# Mutating a minibinder against an actinomycete thioredoxin

The target was a thioredoxin from Actinomycetes, and the binder was a 73-residue minibinder.

Target sequence: MPWIAVAGDADFAEVAERSRVPVLVDLGVTWCDPCRTVGPTLEQLATEHAGELKLVKVDVDTARRTAARFSVQSVPTLLVLAEGAVLARQSGAAPVACLRAWLDRALSGTGSESGAAQR

Starting binder sequence: DDDDDDADAADAADDAALGGAYNLEAARKMSIRRLRRRIRRVRRMLRRLGGKSRFLRWFLRELRRIYRRKRAA

Predicted starting complex, target first:
């Protein structure tokens, strides 16, 4: 699936920050049941937006600089990035309907809905 | 005297509402009793992993720091 990738400290900038489309980032760990449960949900959401959104998965036990950079204090932590800027952040897993609404608000591109500013 | 089964089920429901078992901000809001149970649960997971998660080692240290502050208050 070309819209789903795994990244670490060495390639996160190329894979996620320099992406030509918005990126949903899943900062988690392999041993965490909520992280495993949310994974299929995020893959579903990315597939619904194929061509318009990329899903990037990051293991915070190995990608320590990336985890520190985003101040990860919970797993899973979800981000929406566009053009290197964080448009939205969600701590923890949530039902698919909640994550879909959250993602759709972030992708609408308005700062008033997500807190993100347009430049 | 490990009563984790019933406590784990109750904590799982709360975790779903609070963004998961591995959320430090949520831990700061826990009662001392609930935080002690969370520390035991995290210690069990770290033992299952052979001590090899740097995130979970850090998380456990932070939980213990919060616990000591609540106990001293």
């Amino acid at each position: 699936m070309p819209w789903i990738a795994v990244a670490g400290d060495a390639d996160f900038a190329e894979v996620a920050e320099r992406s030509r489309v918005p990126v949903l980032v899943d900062l988690g760990v392999t041993w965490c049941d909520p992280c495993r449960t949310v994974g299929p949900t995020l893959e579903q959401l990315a597939t619904e937006h194929a061509g318009e959104l990329k899903l990037v998965k990051v293991d915070v036990d190995t990608a320590r600089r990336t985890a520190a950079r985003f101040s990860v204090q919970s797993v899973p932590t979800l981000l929406v990035l566009a053009e290197g800027a964080v448009l939205a952040r969600q701590s923890g897993a949530a039902p698919v309907a909640c994550l879909r609404a959250w993602l759709d608000r972030a992708l609408s591109g308005t700062g008033s809905e997500s807190g993100a500013a347009q430049r | 005297d490990d009563d984790d089964d019933d406590a784990d089920a109750a904590d799982a429901a709360d975790d779903a509402a609070l963004g998961g078992a591995y959320n430090l901000e949520a831990a700061r809001k826990m009662s001392i009793r609930r935080l002690r149970r969370r520390i035991r649960r995290v210690r069990r997971m770290l033992r299952r992993l052979g001590g090899k998660s740097r995130f979970l080692r850090w998380f456990l240290r932070e939980l213990r720091r919060i616990y000591r502050r609540k106990r001293a208050a």

The site on the target consisted mostly of loops: Trp31 and Cys32, Val60 and Asp61, the stretch from Val72 to Pro76, and Gly92 and Ala93. Pro34 and Arg64 lay in helices, and Ser91 in a strand. The binder approached with the loop leading into its helix 2, with helix 3, and with the start of helix 4.

All structures and binding outcomes here are computational estimates, and none has been measured. Each mutant was built on the best design so far, called the working design, and compared with it. Mutations always refer to binder residues.

## N23E/R28E/L56Y

The binder's loop residue Asn23 packed against target Ser74, Arg28 in helix 2 grazed target Gln73, and Leu56 in helix 4 rested on target Trp31. For the N23E/R28E/L56Y mutant, predicted affinity declined sharply.

Glu23 added a hydrogen bond to target Ser91, Glu28 made no steady contact, and Tyr56 left Trp31 for target Val29 and the backbone of Thr30 and Cys32. The whole binder shifted, gaining a salt bridge but losing the packing of its Tyr22 and Ser53 on Trp31 and the backbone hydrogen bond from its Leu24 to Gln73. The new contacts apparently did not make up for the old.

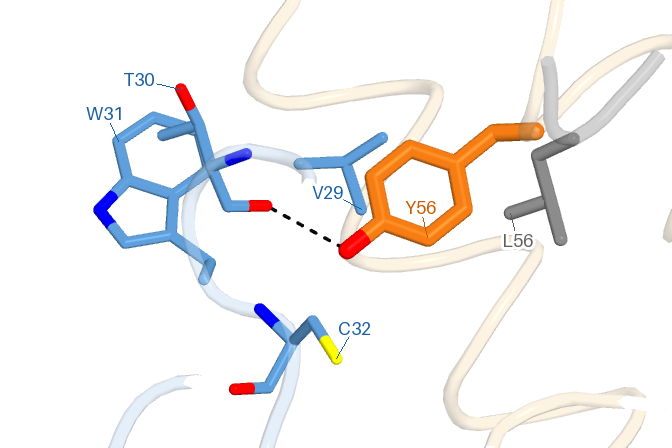
L56Y beside target Val29, Thr30, Trp31 and Cys32, with the old side chain in gray, the new one in orange and target residues in blue. In every panel, a dashed line is a polar contact in that particular model; only those that persist from model to model count as bonds in the text.

## R28Y/L49H

This mutant replaced the peripheral Arg28 along with Leu49, which packed on target Trp31 from helix 3. The computed result was weaker binding.

Tyr28 had no steady partner, while His49 still touched Trp31. A polar imidazole may cover the indole ring less favorably than leucine does, though the contacts alone did not explain the decline.

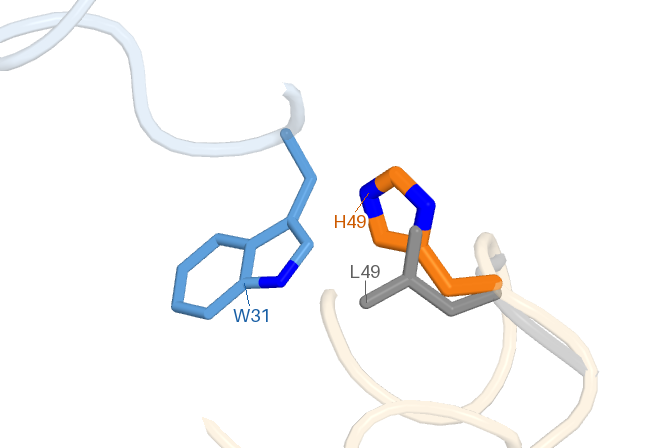
L49H beside target Trp31.

## L49Y/L56F

Two leucines that lay against target Trp31 became aromatic. L49Y/L56F was predicted to make a looser binder.

Tyr49 stayed on Trp31, but Phe56 moved to target Val29, Cys32 and Val75. The binder's Tyr22 and Phe55 also lost Trp31, and its Leu24 lost the bond to target Gln73. Like tyrosine before it, a ring at position 56 seemed to rearrange the packing around the tryptophan.

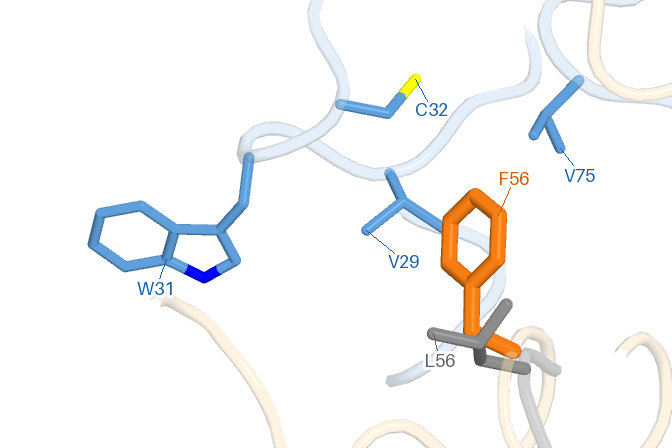
L56F with target Val29, Trp31, Cys32 and Val75.

## Y22H/R54Q

The binder's loop residue Tyr22 packed on target Trp31, Cys32 and Val75, and formed a backbone-to-backbone hydrogen bond with Val75. Arg54, in helix 4, bonded through its backbone to target Asp61 and lay against the like-charged target Arg64. For Y22H/R54Q, predicted affinity fell steeply.

The mutant could not be placed on the target with confidence. The smaller, more polar histidine may have covered the hydrophobic patch poorly, but its effect could not be separated from that of Gln54.

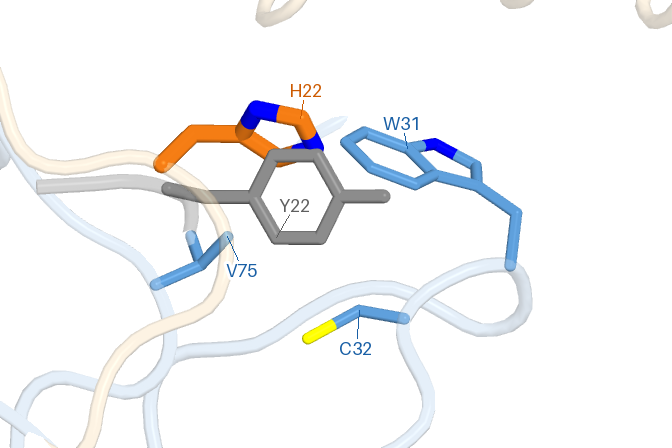
Y22H with target Trp31, Cys32 and Val75.

## Y22F/S53K

Here Tyr22 lost only its hydroxyl. Lysine replaced Ser53, a loop residue that packed on target Trp31 and hydrogen-bonded to both Trp31 and target Asp61. Binding was computed to be much weaker.

Phe22 kept all of the tyrosine's contacts, whereas Lys53 kept the packing but neither hydrogen bond. This pointed to position 53, where a short hydroxyl side chain probably fits a geometry that a long amine cannot.

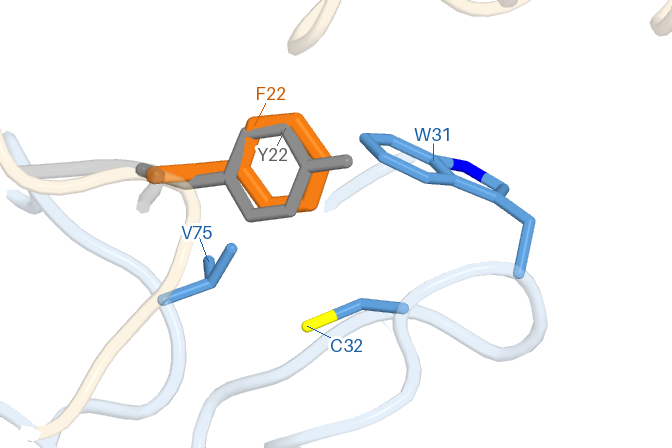
Y22F with target Trp31, Cys32 and Val75.

## Y22Q/F55L

Along with Tyr22, this mutant changed Phe55 in helix 4, which packed on target Trp31, Val60 and Val72 through Val75 and bonded through its backbone to Asp61. Y22Q/F55L was expected to bind far more loosely.

No reliable docked arrangement emerged. Removing both rings probably left too little nonpolar surface against the center of the site.

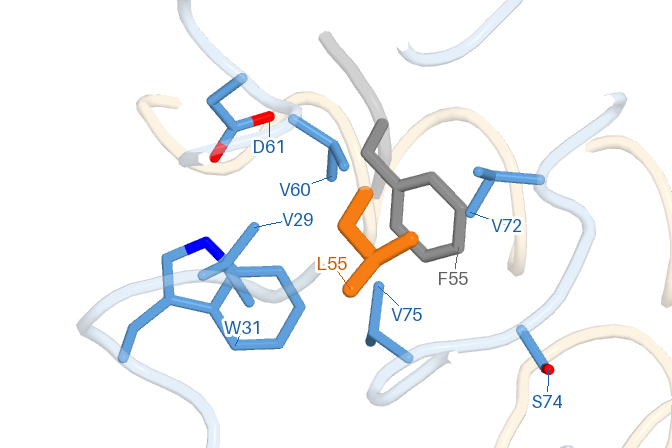
F55L, superimposed on the working design's pose, with target Val29, Trp31, Val60, Asp61, Val72, Ser74 and Val75.

## Y22D/L49V/R54Q

These mutations altered Tyr22 and Leu49, both on target Trp31, and Arg54, beside target Arg64. Predicted affinity dropped markedly.

The binder's placement was again uncertain. Aspartate would put a charge against a nonpolar patch and valine has less reach than leucine, so either could have contributed, as could Gln54.

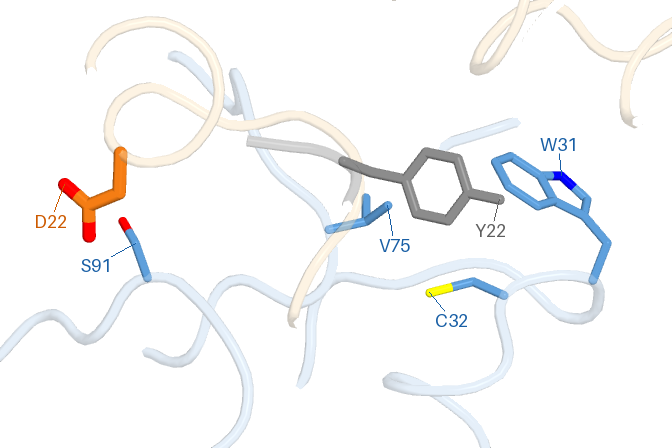
Y22D, superimposed on the working design's pose, with target Trp31, Cys32, Val75 and Ser91.

## L24Y/L49M/F55K

Leu24, in helix 2, packed on target Gln73 and shared a backbone hydrogen bond with it. It was mutated together with Leu49 and Phe55, both neighbors of target Trp31. The calculation gave much weaker binding.

The model settled on no convincing complex. Lys55 was a plausible cause, since burying a charge among valines and a tryptophan is costly, but it was not tested alone.

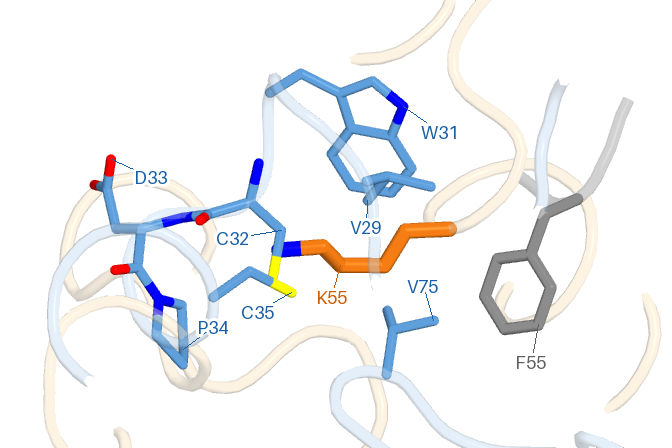
F55K, superimposed on the working design's pose, with target Val29, Trp31 through Cys35, and Val75.

## F55M/L56R/F59R

Three hydrophobic residues of helix 4 changed: the broadly contacting Phe55, Leu56 on target Trp31, and Phe59, which only brushed target Gln73. The mutant was predicted to be a far looser binder.

Its position on the target was unresolved. A flexible methionine and two positive charges presumably made a poor substitute for the helix's nonpolar face.

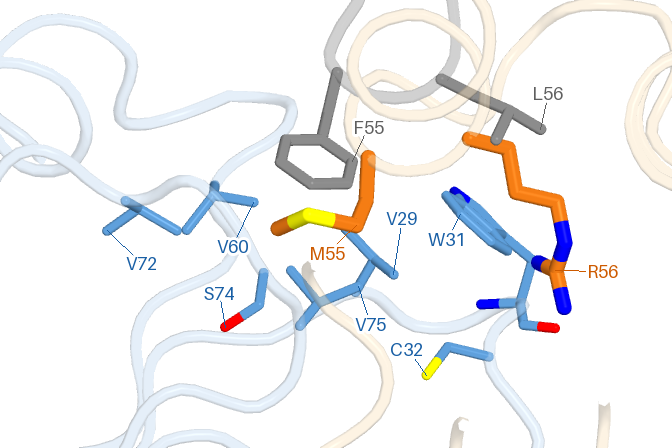
F55M and L56R, superimposed on the working design's pose, with target Val29, Trp31, Cys32, Val60, Val72, Ser74 and Val75.

## S53F/F59I

This pair removed the hydroxyl of Ser53, partner to target Trp31 and Asp61, and the ring of Phe59 near target Gln73. For S53F/F59I, predicted affinity declined greatly.

No dependable pose was found. Phenylalanine is bulky and has no side-chain hydrogen-bonding group, so it probably could not take the serine's place.

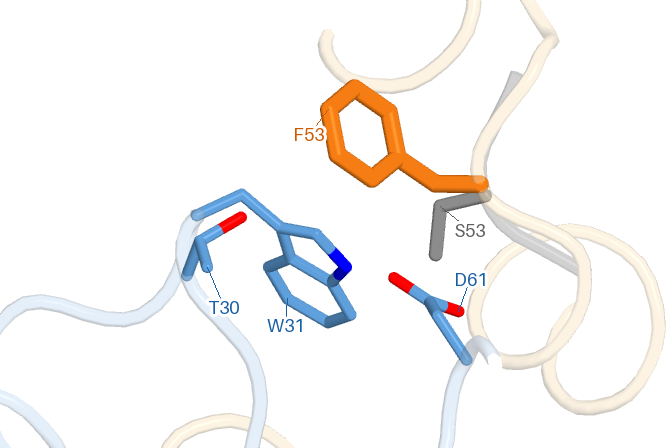
S53F with target Thr30, Trp31 and Asp61.

## L49K/S53D

Charges replaced Leu49 and Ser53, both of which touched target Trp31. Computed binding was far weaker.

This mutant also failed to dock with confidence. Asp53 would likely be repelled by target Asp61, and Lys49 would bring a charge to the nonpolar packing around the indole.

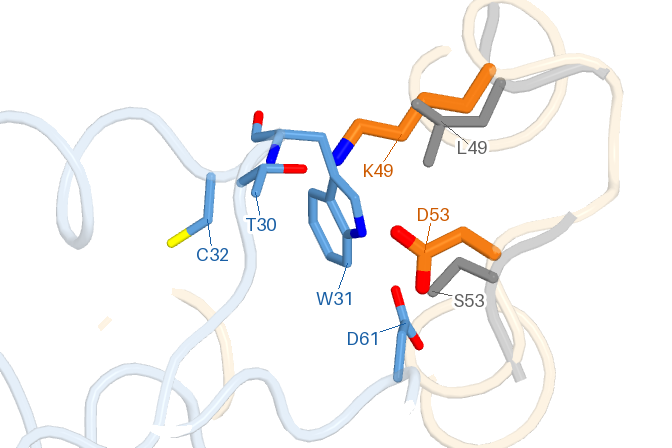
S53D and L49K, superimposed on the working design's pose, with target Thr30, Trp31, Cys32 and Asp61.

## D5P/L18I/R41Q

Asp5 and Leu18 in helix 1 and Arg41 in helix 3 had no steady contact with the target. D5P/L18I/R41Q was predicted to make a tighter binder, and it became the working design.

Ile18 lightly touched target Ser91, Gly92 and Ala93, while Pro5 and Gln41 still had no steady partner. The binder's Tyr22 lost its contact with target Cys32. These changes did not explain the gain, which may have arisen within the binder's own fold.

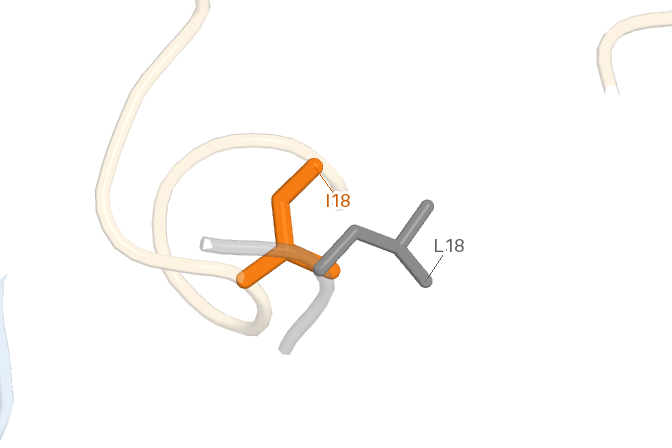
L18I, with no target residue close enough to be drawn.

## G19H/N23S

In the binder's loop, Gly19 made a backbone-to-backbone hydrogen bond with target Ala93, and Asn23 packed on target Ser74. For G19H/N23S, predicted affinity fell sharply.

Both new residues only skimmed the target. The Ala93 bond disappeared, and the binder's Leu24 lost both its bond and its packing with target Gln73, although Tyr22 regained target Cys32. Glycine permits backbone conformations that other residues disfavor, so replacing it may have reshaped the loop, and the shorter Ser23 may have added to the loss.

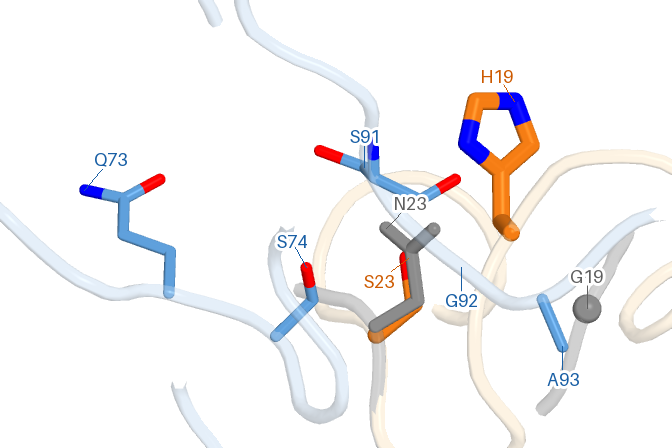
G19H and N23S with target Gln73, Ser74, Ser91, Gly92 and Ala93.

## A21P/R54F

The loop residue Ala21 had no steady target contact, and Arg54 still faced target Arg64. The computed outcome was tighter binding, and both mutations were carried forward.

Pro21 packed on target Pro34, and the binder's Tyr22 recovered target Cys32. Phe54 kept the backbone bond to target Asp61 and packed on Arg64 without the charge repulsion. Proline may have stiffened the loop, and an aromatic ring can pair well with arginine, but neither mutation was isolated.

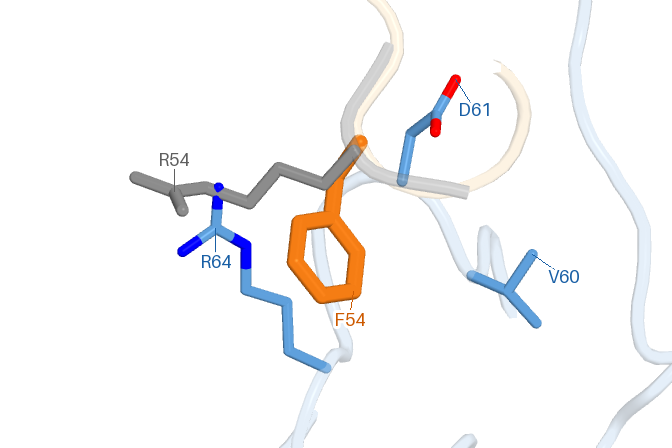
R54F with target Val60, Asp61 and Arg64.

## L49W/F54E

Leu49, on target Trp31, was enlarged, and Phe54, on target Arg64, became acidic. L49W/F54E was expected to bind much more loosely.

Glu54 kept the same contacts but formed no salt bridge with Arg64, and its charge may have sat poorly near target Asp61. Trp49 touched Trp31 while the binder's Met45 lost it, suggesting crowding.

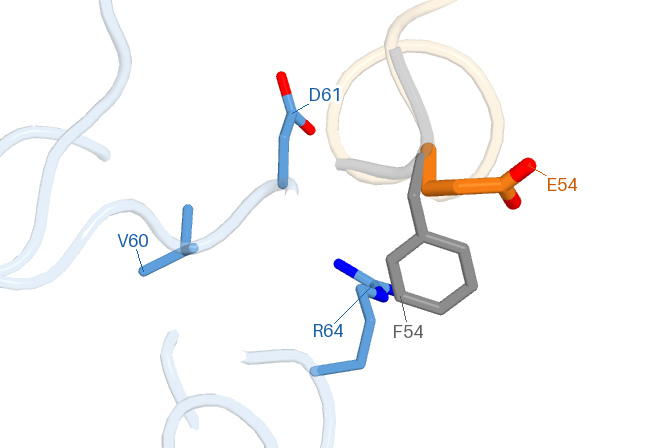
F54E with target Val60, Asp61 and Arg64.

## D8L/F55W

Asp8, in helix 1, had no steady target contact, while Phe55 now packed on target Trp31, Val60, Gln73, Ser74 and Val75. For D8L/F55W, predicted affinity improved, and the mutant became the working design.

Trp55 kept that packing and the backbone bond to target Asp61, and added a hydrogen bond to the backbone of target Val72. An indole offers both a broad nonpolar face and an NH donor, which plausibly suited this pocket. Leu8 made no steady contact, though an indirect contribution remained possible.

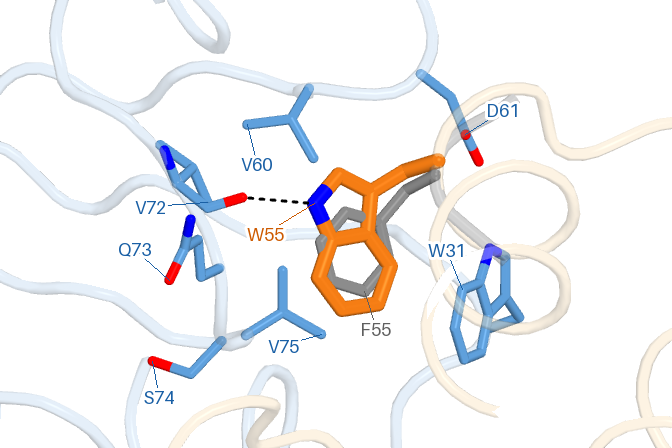
F55W with target Trp31, Val60, Asp61 and Val72 through Val75.

## P21K/M45L

Pro21 lay against target Pro34, and Met45 in helix 3 against target Trp31. Binding was computed to be weaker.

Both replacements kept those contacts, Lys21 added a salt bridge to target Asp33, and the binder's Tyr22 reached Pro34. However, the binder's Gly19 lost its bond to target Ala93. An exposed salt bridge is often worth little, and it may not have offset the disturbance to the loop.

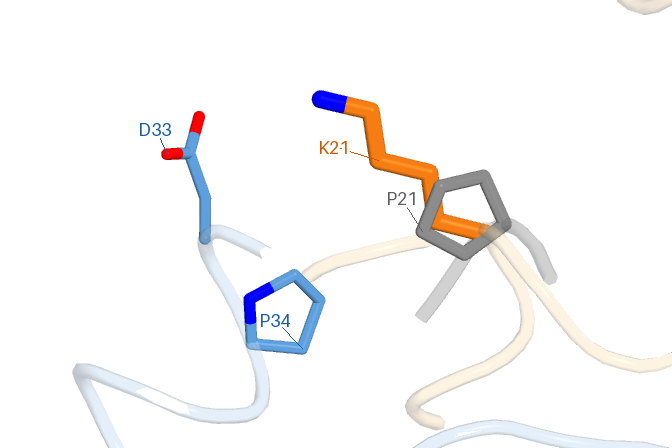
P21K with target Asp33 and Pro34.

## P21R/L49F

This mutant changed Pro21, on target Pro34, and Leu49, on target Trp31. P21R/L49F was predicted to make a far looser binder.

Arg21 only grazed target Asp33 and Pro34. As with Lys21, the binder's Tyr22 reached Pro34 and its Gly19 lost the bond to target Ala93, suggesting that long basic side chains here unsettle the loop. Phe49 stayed on Trp31, but the binder's Met45 lost that contact, as it had with Trp49 though not with Tyr49.

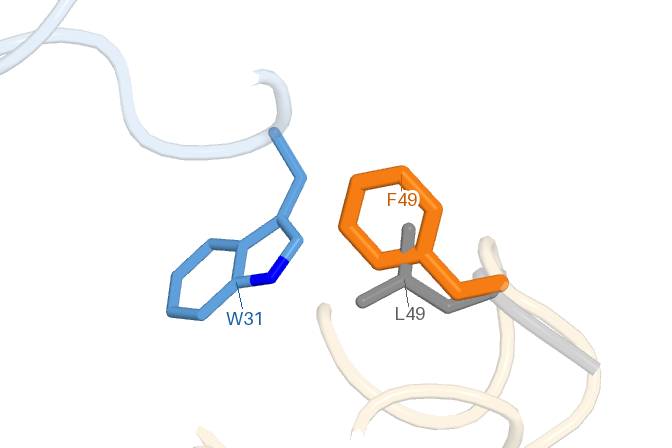
L49F beside target Trp31.

## The resulting design

The best design was the D8L/F55W mutant, which carried D5P, D8L, L18I, A21P, R41Q, R54F and F55W relative to the start. Its interface was modelled with confidence, and its predicted binding was far stronger than that of the starting binder.

Final binder sequence: DDDDPDALAADAADDAAIGGPYNLEAARKMSIRRLRRRIRQVRRMLRRLGGKSFWLRWFLRELRRIYRRKRAA

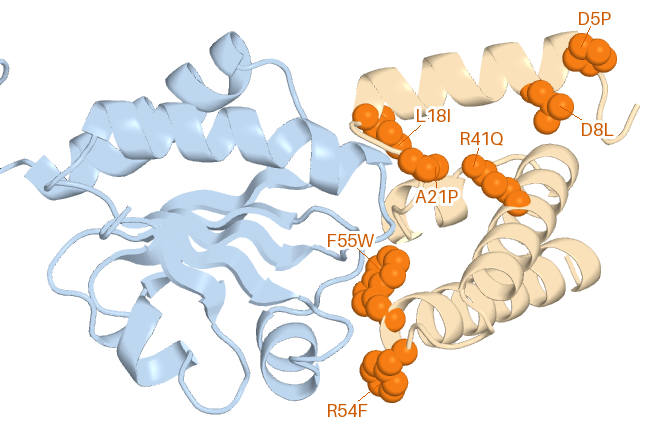
The final complex, with the target in pale blue, the binder in pale orange and side chains that differ from the start as orange spheres.

## What this target wants from a binder

The predictions favored close, mostly nonpolar packing around target Trp31, supplied by the binder's Tyr22, Met45, Leu49, Trp55 and Leu56. Positions 22 and 55 appeared to need large aromatic rings, with tryptophan at 55 also bonding to the backbone of target Val72. Leucine was preferred at 49 and 56, and a small serine at 53, where it bonded to target Trp31 and Asp61.

They also favored a binder loop that kept its backbone bonds: Gly19 to target Ala93, Tyr22 to Val75, and the adjoining Leu24 to Gln73. At the edges, the preferred design set proline at 21 against target Pro34 and phenylalanine at 54 against target Arg64.

The predictions disfavored charges around target Trp31, rings at binder positions 49 and 56, replacement of Ser53, and new polar contacts gained at the expense of backbone bonds. Because every mutant combined several mutations, these preferences for individual positions remain inferences.